# A nanobody against a bacterial cysteine-rich CPCC domain-containing protein

The surface this nanobody covers lies in the C-terminal half of a bacterial cysteine-rich CPCC domain-containing protein. It is made of helical segments and nearby loops, and it mixes charged side chains with nonpolar ones. Binding was never measured, so every structure and outcome here comes from computer prediction.

Target sequence: MTTPADCPDYPCRVCGYDLEEPPWGPDDASPSYLICDCCGAEAGLDDLDRAAATHYRDKWLADGASWFDPRARPPDWDVQAQLACVPPGFRAL

Starting nanobody: QVQLVESGGGLVQAGGSLRLSCAASGFTSEIKGMYWYRQAPGKEREWVAAIYVPIGLIEYADSVKGRFTISRDNAKNTVYLQMNSLKPEDTAVYYCYVISDDEYWGQGTQVTVSA

Backbone model:
């Protein structure tokens, strides 16, 4: 079980996965076009705002939360715990 | 042809309850996601609740957690939204939204909560 205190420094705006580098640069304003290994969302295309990120996330979860790179998936992966790490401005509030 | 038909809306006093239904018909592909959205006058359409079928996950907007419950009846291809402790802020047109082979929207049902 994870809490917000266990969240990565560079979470994917869609799924909360640790991207290990800032998807929108150090100023959060310059898209990297990094593709998330978990949900497959591209920074600068699929995650422009809350509505875009929510739409992509809805489809990704409805399709079974499949990993874009299955080799990156940890053995005891918890999608609900990871989703808790989505930045607050990109959650479907 | 695919159809989503919402029902159960109406006028209710604050603190009251309503149950919305969305009957889904004409789907030839597996339903993967079932959702409720709402739109108040002059505002953008807002996500309310979701069922993500393949992973068995149910999620709610913070504004409705503890008050609203989404559920489904697989035998009838129907999704429900039980709305309790209603507030005037819940006044909106409520839309059923379904993901299968494509994305589908219902026509909406009006919910009005009077003070």
């Amino acid at each position: 079980m994870t809490t917000p205190a266990d969240c990565p420094d560079y979470p994917c705006r869609v799924c909360g996965y640790d991207l290990e580098e800032p998807p929108w640069g150090p100023d959060d304003a310059s898209p990297s076009y990094l593709i998330c290994d978990c949900c497959g969302a591209e920074a600068g295309l699929d995650d422009l705002d809350r509505a875009a990120a929510t739409h992509y996330r809805d489809k990704w979860l409805a399709d079974g939360a499949s990993w874009f790179d299955p080799r990156a998936r940890p053995p005891d992966w918890d999608v609900q715990a990871q989703l808790a790490c989505v930045p607050p401005g990109f959650r479907a509030l | 042809q695919v159809q989503l038909v919402e029902s159960g809306g109406g006028l209710v006093q604050a603190g009251g309850s309503l149950r919305l239904s969305c009957a889904a018909s004409g789907f030839t592909s597996e339903i993967k996601g079932m959702y409720w959205y709402r739109q108040a006058p002059g505002k953008e359409r807002e996500w309310v609740a979701a069922i993500y079928v393949p992973i068995g996950l149910i999620e709610y907007a913070d504004s409705v957690k503890g008050r609203f419950t989404i559920s489904r009846d697989n035998a009838k291809n129907t999704v429900y939204l039980q709305m309790n402790s209603l507030k005037p802020e819940d006044t909106a047109v409520y839309y059923c939204y379904v993901i299968s082979d494509d994305e589908y929207w219902g026509q909406g049902t009006q919910v009005t909560v009077s003070a």

Residues are numbered sequentially along each chain, without an antibody numbering scheme. Every swap is in the binder, and each variant is compared with the parent, the best design so far.

At the start, the binder's CDR1 loop meets target A62 and D63. CDR2 runs across target D58, L61, A62, G64, A65 and Q80, while CDR3 lies against target H55, D58, K59 and A62. Framework residues also reach the target, at T54, D58 and A92.

## CDR1 and CDR2 around target A62

Problem: What does G33F do in CDR1?

Solution: The variant scores far below the parent. Binder G33 only grazes target A62, and with phenylalanine there, the complex has no reliable predicted arrangement. The likely reason is that a large ring cannot fit so close to the target helix.

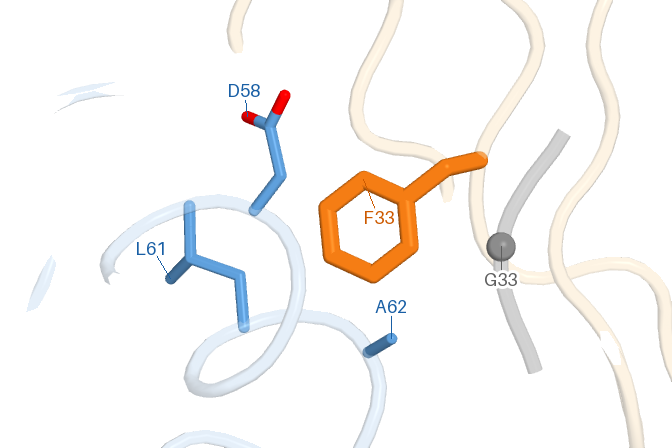
G33F near target D58, L61 and A62, with the old side chain in gray, the new one in orange and target residues in blue. In every panel, a dashed line is a polar contact in that particular model; the text counts only contacts that most of the models share.

Problem: How does I55T, in CDR2, compare with the parent?

Solution: It is predicted to impair binding severely. Binder I55 rests against target L61, G64 and A65, whereas the threonine variant cannot be placed with confidence. Threonine is shorter and carries a hydroxyl, which probably makes it a poor cover for this nonpolar patch.

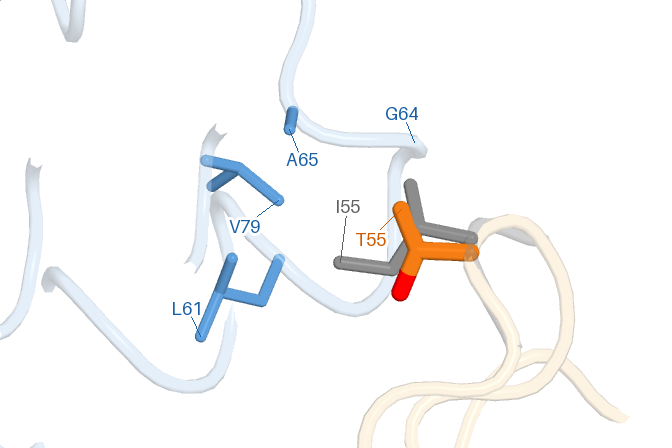
I55T beside target L61, G64, A65 and V79.

Problem: What follows from G33A?

Solution: This variant scores above the parent and takes its place. Alanine, like glycine, only brushes target A62. Elsewhere, binder Y35 and Y37 lose their hydrogen bonds to target D58, and binder Y52 stops pressing against that residue, so the contacts do not explain the gain. A methyl group may steady CDR1 while fitting where a ring would not.

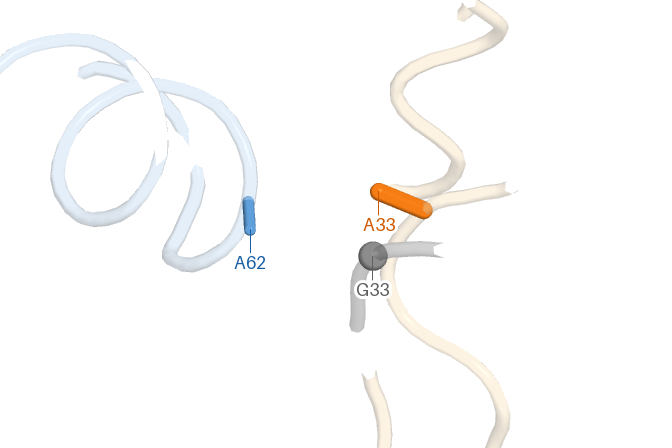
G33A next to target A62.

Problem: With A33 carried forward, what is the effect of Y52H in CDR2?

Solution: The swap is predicted to impair binding. Binder Y52 forms a hydrogen bond with target D58 and leans on target L61, but the histidine variant finds no dependable position. Histidine can also donate a hydrogen bond, though its shorter side chain may be unable to serve both partners.

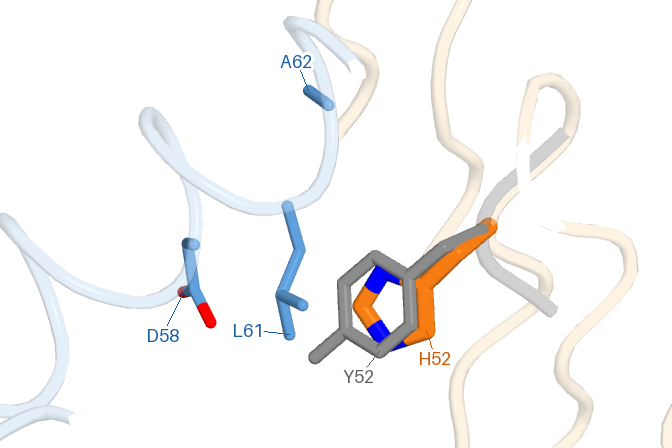
Y52H among target D58, L61 and A62.

## CDR3 and CDR2 near target D58

Problem: How does the design respond to I99M in CDR3?

Solution: Binding is predicted to improve, and M99 joins A33 in the parent. Binder I99, which lay against the target at the start, has no stable contact in the A33 design. Methionine lightly touches target D58, K59 and A62, although binder I55 loses its contact with target L61. A longer, more flexible side chain may reach the helix more easily.

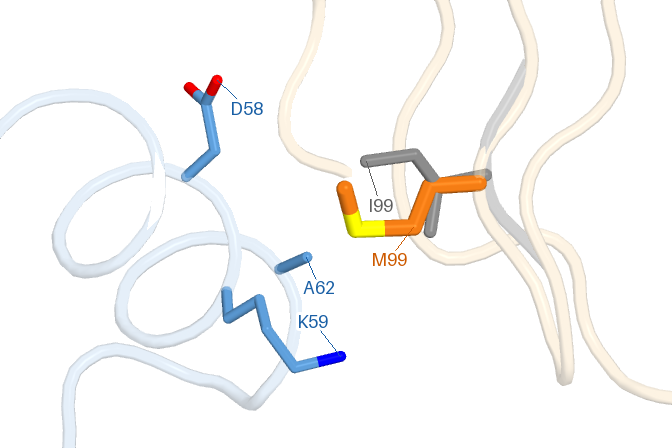
I99M facing target D58, K59 and A62.

Problem: Where does Y52T stand against this parent?

Solution: It scores far below. The parent's tyrosine links target D58 and L61, and with threonine the binding mode becomes uncertain. Threonine has a hydroxyl too, but probably holds it too near the backbone to reach the aspartate.

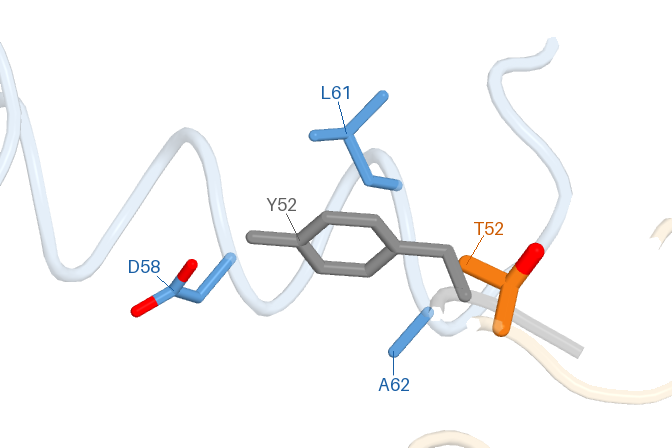
Y52T laid onto the parent's pose, with target D58, L61 and A62.

Problem: And what happens with Y52Q?

Solution: A large impairment of binding is predicted. No trustworthy complex emerges to replace the one in which tyrosine meets target D58 and L61. Glutamine is longer than threonine and can donate hydrogen bonds, but it presumably misses the rigid, flat ring that lies against the leucine.

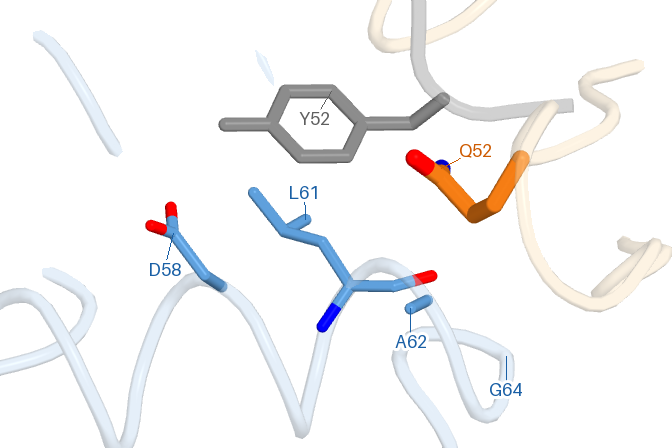
Y52Q with target D58, L61, A62 and G64.

## The stretch between target Q80 and D63

Problem: What comes of L57Y in CDR2?

Solution: The variant scores below the parent. Binder L57 sits against target L61 and Q80, and tyrosine keeps both while adding L83. Binder W47 also gains contact with target L93, binder Y52 presses on target D58, and binder E103 forms a salt bridge with target K59. However, binder E59 loses its hydrogen bond to target Q80. The ring may shift the interface unfavorably, so added contacts need not mean a better design.

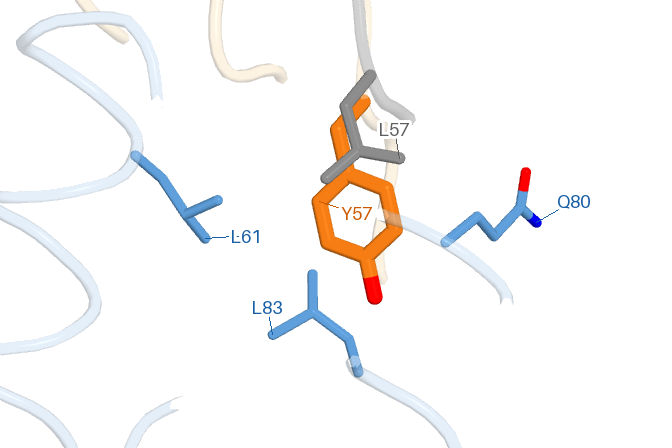
L57Y beside target L61, Q80 and L83.

Problem: How does Y52V fare?

Solution: It is predicted to impair binding greatly. Tyrosine's contacts with target D58 and L61 give way to a complex whose geometry is in doubt. Valine is nonpolar, which could suit the leucine, but it is short and has no group to bond with the aspartate.

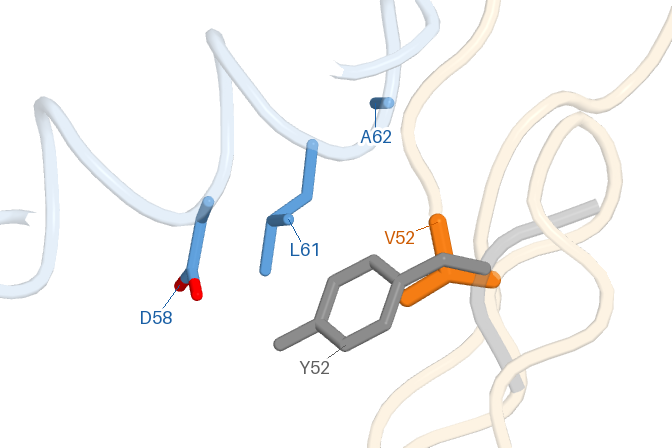
Y52V near target D58, L61 and A62.

Problem: What is the combined effect of E59G in CDR2 and M99L in CDR3?

Solution: Together they score far below the parent. Glycine gives up binder E59's hydrogen bond to target Q80. Leucine keeps a faint contact with target A62 but loses methionine's with D58 and K59. Binder Y35 gains a hydrogen bond to target D58, and binder Y52 settles against target D58 and A62, yet these do not compensate. A looser backbone at 59 or shorter reach at 99 could be responsible, and this variant cannot separate them.

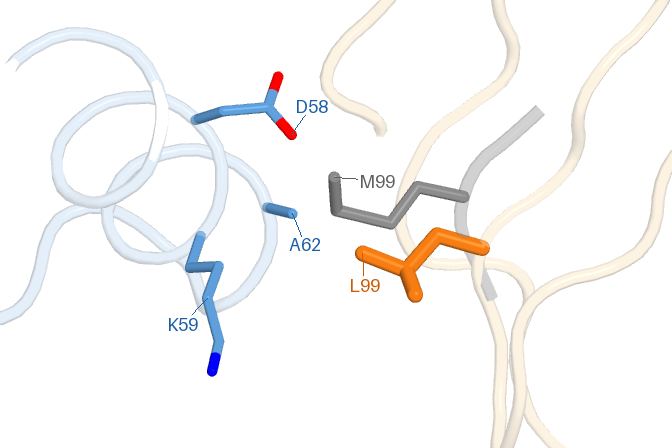
M99L facing target D58, K59 and A62.

Problem: What does K32W do in CDR1?

Solution: Predicted binding is sharply impaired. Binder K32 lies along target A62 and forms a salt bridge with target D63, while the tryptophan variant has no convincing placement. Lysine suits this spot because it offers a hydrocarbon stem to the alanine and a positive tip to the aspartate. Losing that charge, adding bulk or both may explain the drop.

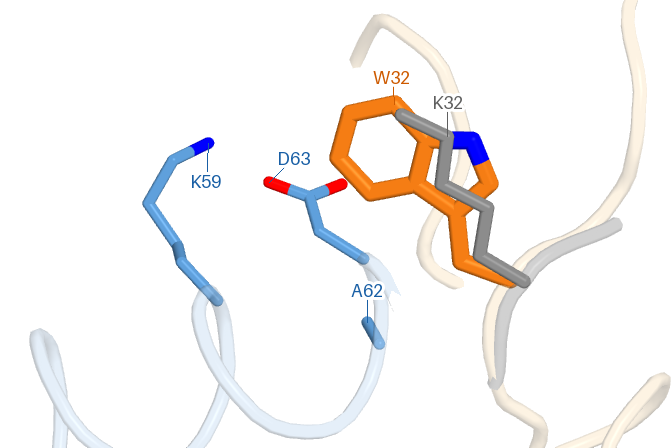
K32W laid onto the parent's pose, with target K59, A62 and D63.

## CDR2 along target D58, L61 and Q80

Problem: What does Y52H do now that the parent carries M99?

Solution: This time it scores far below the parent. Tyrosine again bonds with target D58 and touches L61, and histidine again leaves the binder's position unresolved. Methionine at 99 does not appear to make up for the missing tyrosine.

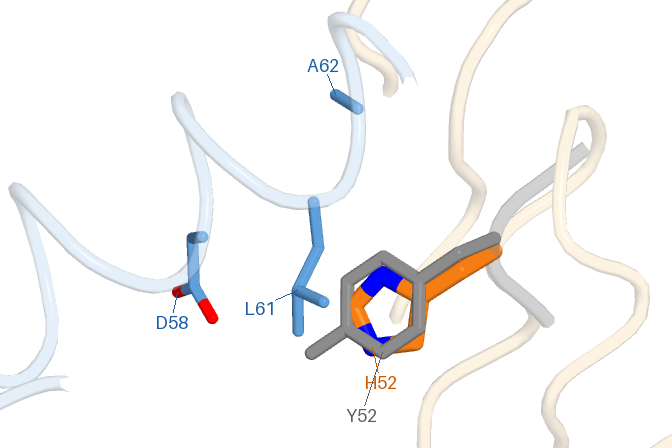
Y52H in the M99 design, with target D58, L61 and A62.

Problem: How does E59A, made alone, compare?

Solution: The swap is predicted to impair binding. Alanine cannot make binder E59's hydrogen bond to target Q80 and has no lasting target contact, although binder I55 regains target L61. The glutamate's bond therefore seems useful in this parent. Since E59A differs from E59G, it does not settle which swap caused the earlier pair's drop.

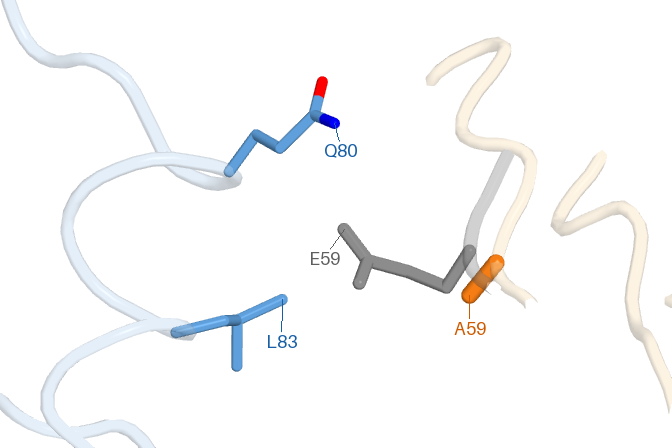
E59A near target Q80 and L83.

Problem: What is the outcome of Y52S?

Solution: The variant lands far below the parent in score. In place of tyrosine's contacts with target D58 and L61, there is no credible docked structure. Serine, like threonine, suggests that a hydroxyl is not enough without the ring that positions it.

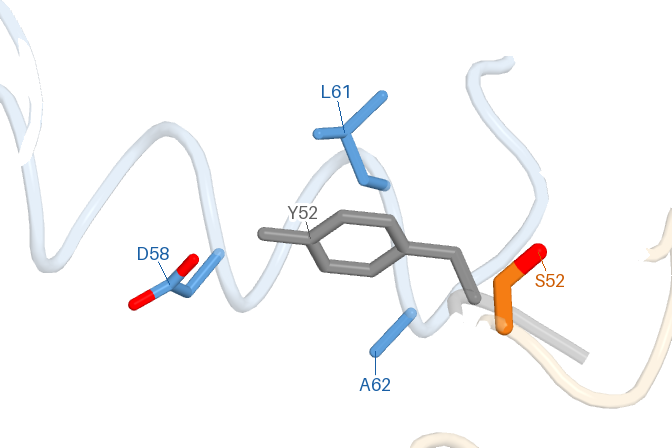
Y52S laid onto the parent's pose, with target D58, L61 and A62.

Problem: Where does L57F leave the design?

Solution: It scores far below the parent. Compared with leucine, phenylalanine keeps target Q80 and gains L83 but loses L61, and binder E59 no longer bonds with target Q80. Both aromatic swaps at 57 break that bond, suggesting that a ring crowds this area. The loss of L61, which tyrosine retains, may explain why phenylalanine falls further.

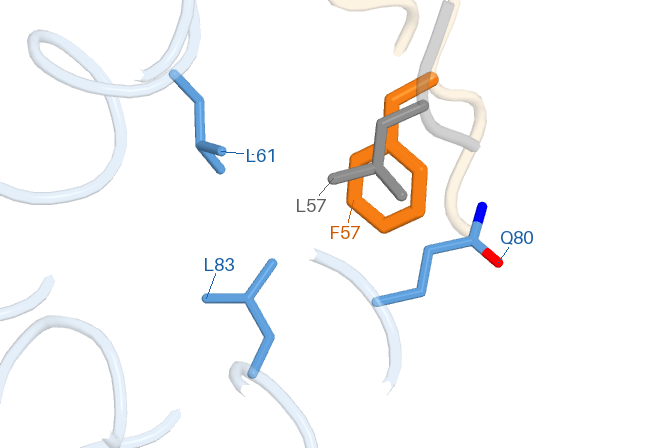
L57F beside target L61, Q80 and L83.

Problem: What happens when P54I in CDR2 is paired with M99R in CDR3?

Solution: The pair is predicted to improve binding, and both swaps are kept. Proline touches target A62 and G64, whereas isoleucine touches D63 and G64. Arginine replaces methionine's light contacts with a salt bridge to target D58. Binder Y35 gains a hydrogen bond to target D58, binder Y52 closes against target D58 and A62, and binder E59 loses its bond to target Q80.

The Y35 and Y52 gains also appear with E59G and M99L, so they do not guarantee improvement. Pairing arginine with aspartate makes chemical sense, but neither swap is tested alone, so neither can take the credit.

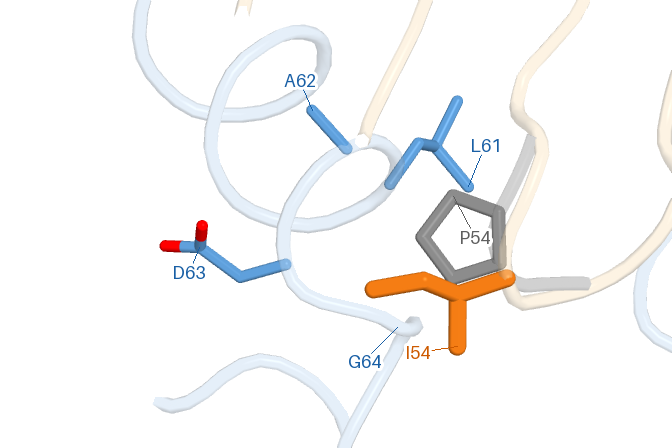
P54I with target L61, A62, D63 and G64.

## The whole interface

The best design carries G33A, P54I and I99R, the last reached by way of methionine. It scores far above the starting nanobody, and its interface is predicted with confidence.

Final nanobody: QVQLVESGGGLVQAGGSLRLSCAASGFTSEIKAMYWYRQAPGKEREWVAAIYVIIGLIEYADSVKGRFTISRDNAKNTVYLQMNSLKPEDTAVYYCYVRSDDEYWGQGTQVTVSA

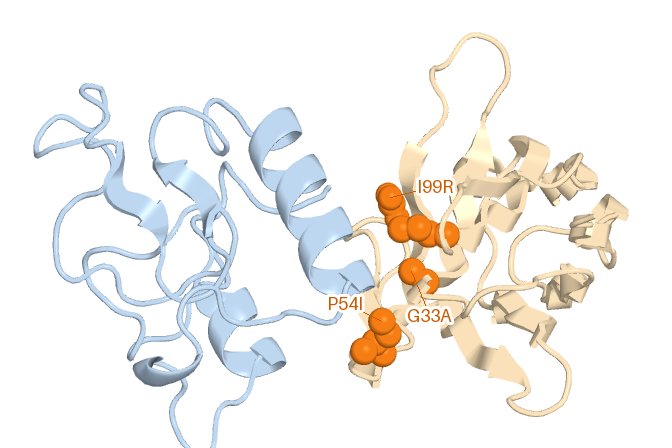
The whole final complex, with the target in pale blue, the binder in pale orange and side chains that differ from the start as orange spheres.

## What this target wants from a binder

The predictions favor a binder that surrounds target D58 with polar partners: hydrogen bonds from Y35 and Y52, and a salt bridge from R99. Binder position 52 appears especially demanding, since histidine, threonine, glutamine, valine and serine all score below tyrosine, whose ring also covers target L61 and A62. At binder position 32, lysine is favored over tryptophan and supplies a positive charge for target D63.

Beside these acids, the predictions favor aliphatic side chains. Binder I55 covers target L61, G64 and A65, and binder L57 spans target L61 and Q80. Binder I54 meets target D63 and G64, though it is supported only in combination with R99. Alanine is the preferred residue of those tried at binder position 33, and framework W47, never varied, rests on target A92.

The modelled results argue against large rings at binder positions 32, 33 and 57, threonine at 55, and replacing Y52. They also favor keeping glutamate over alanine at binder position 59, even though its bond to target Q80 is absent from the final design.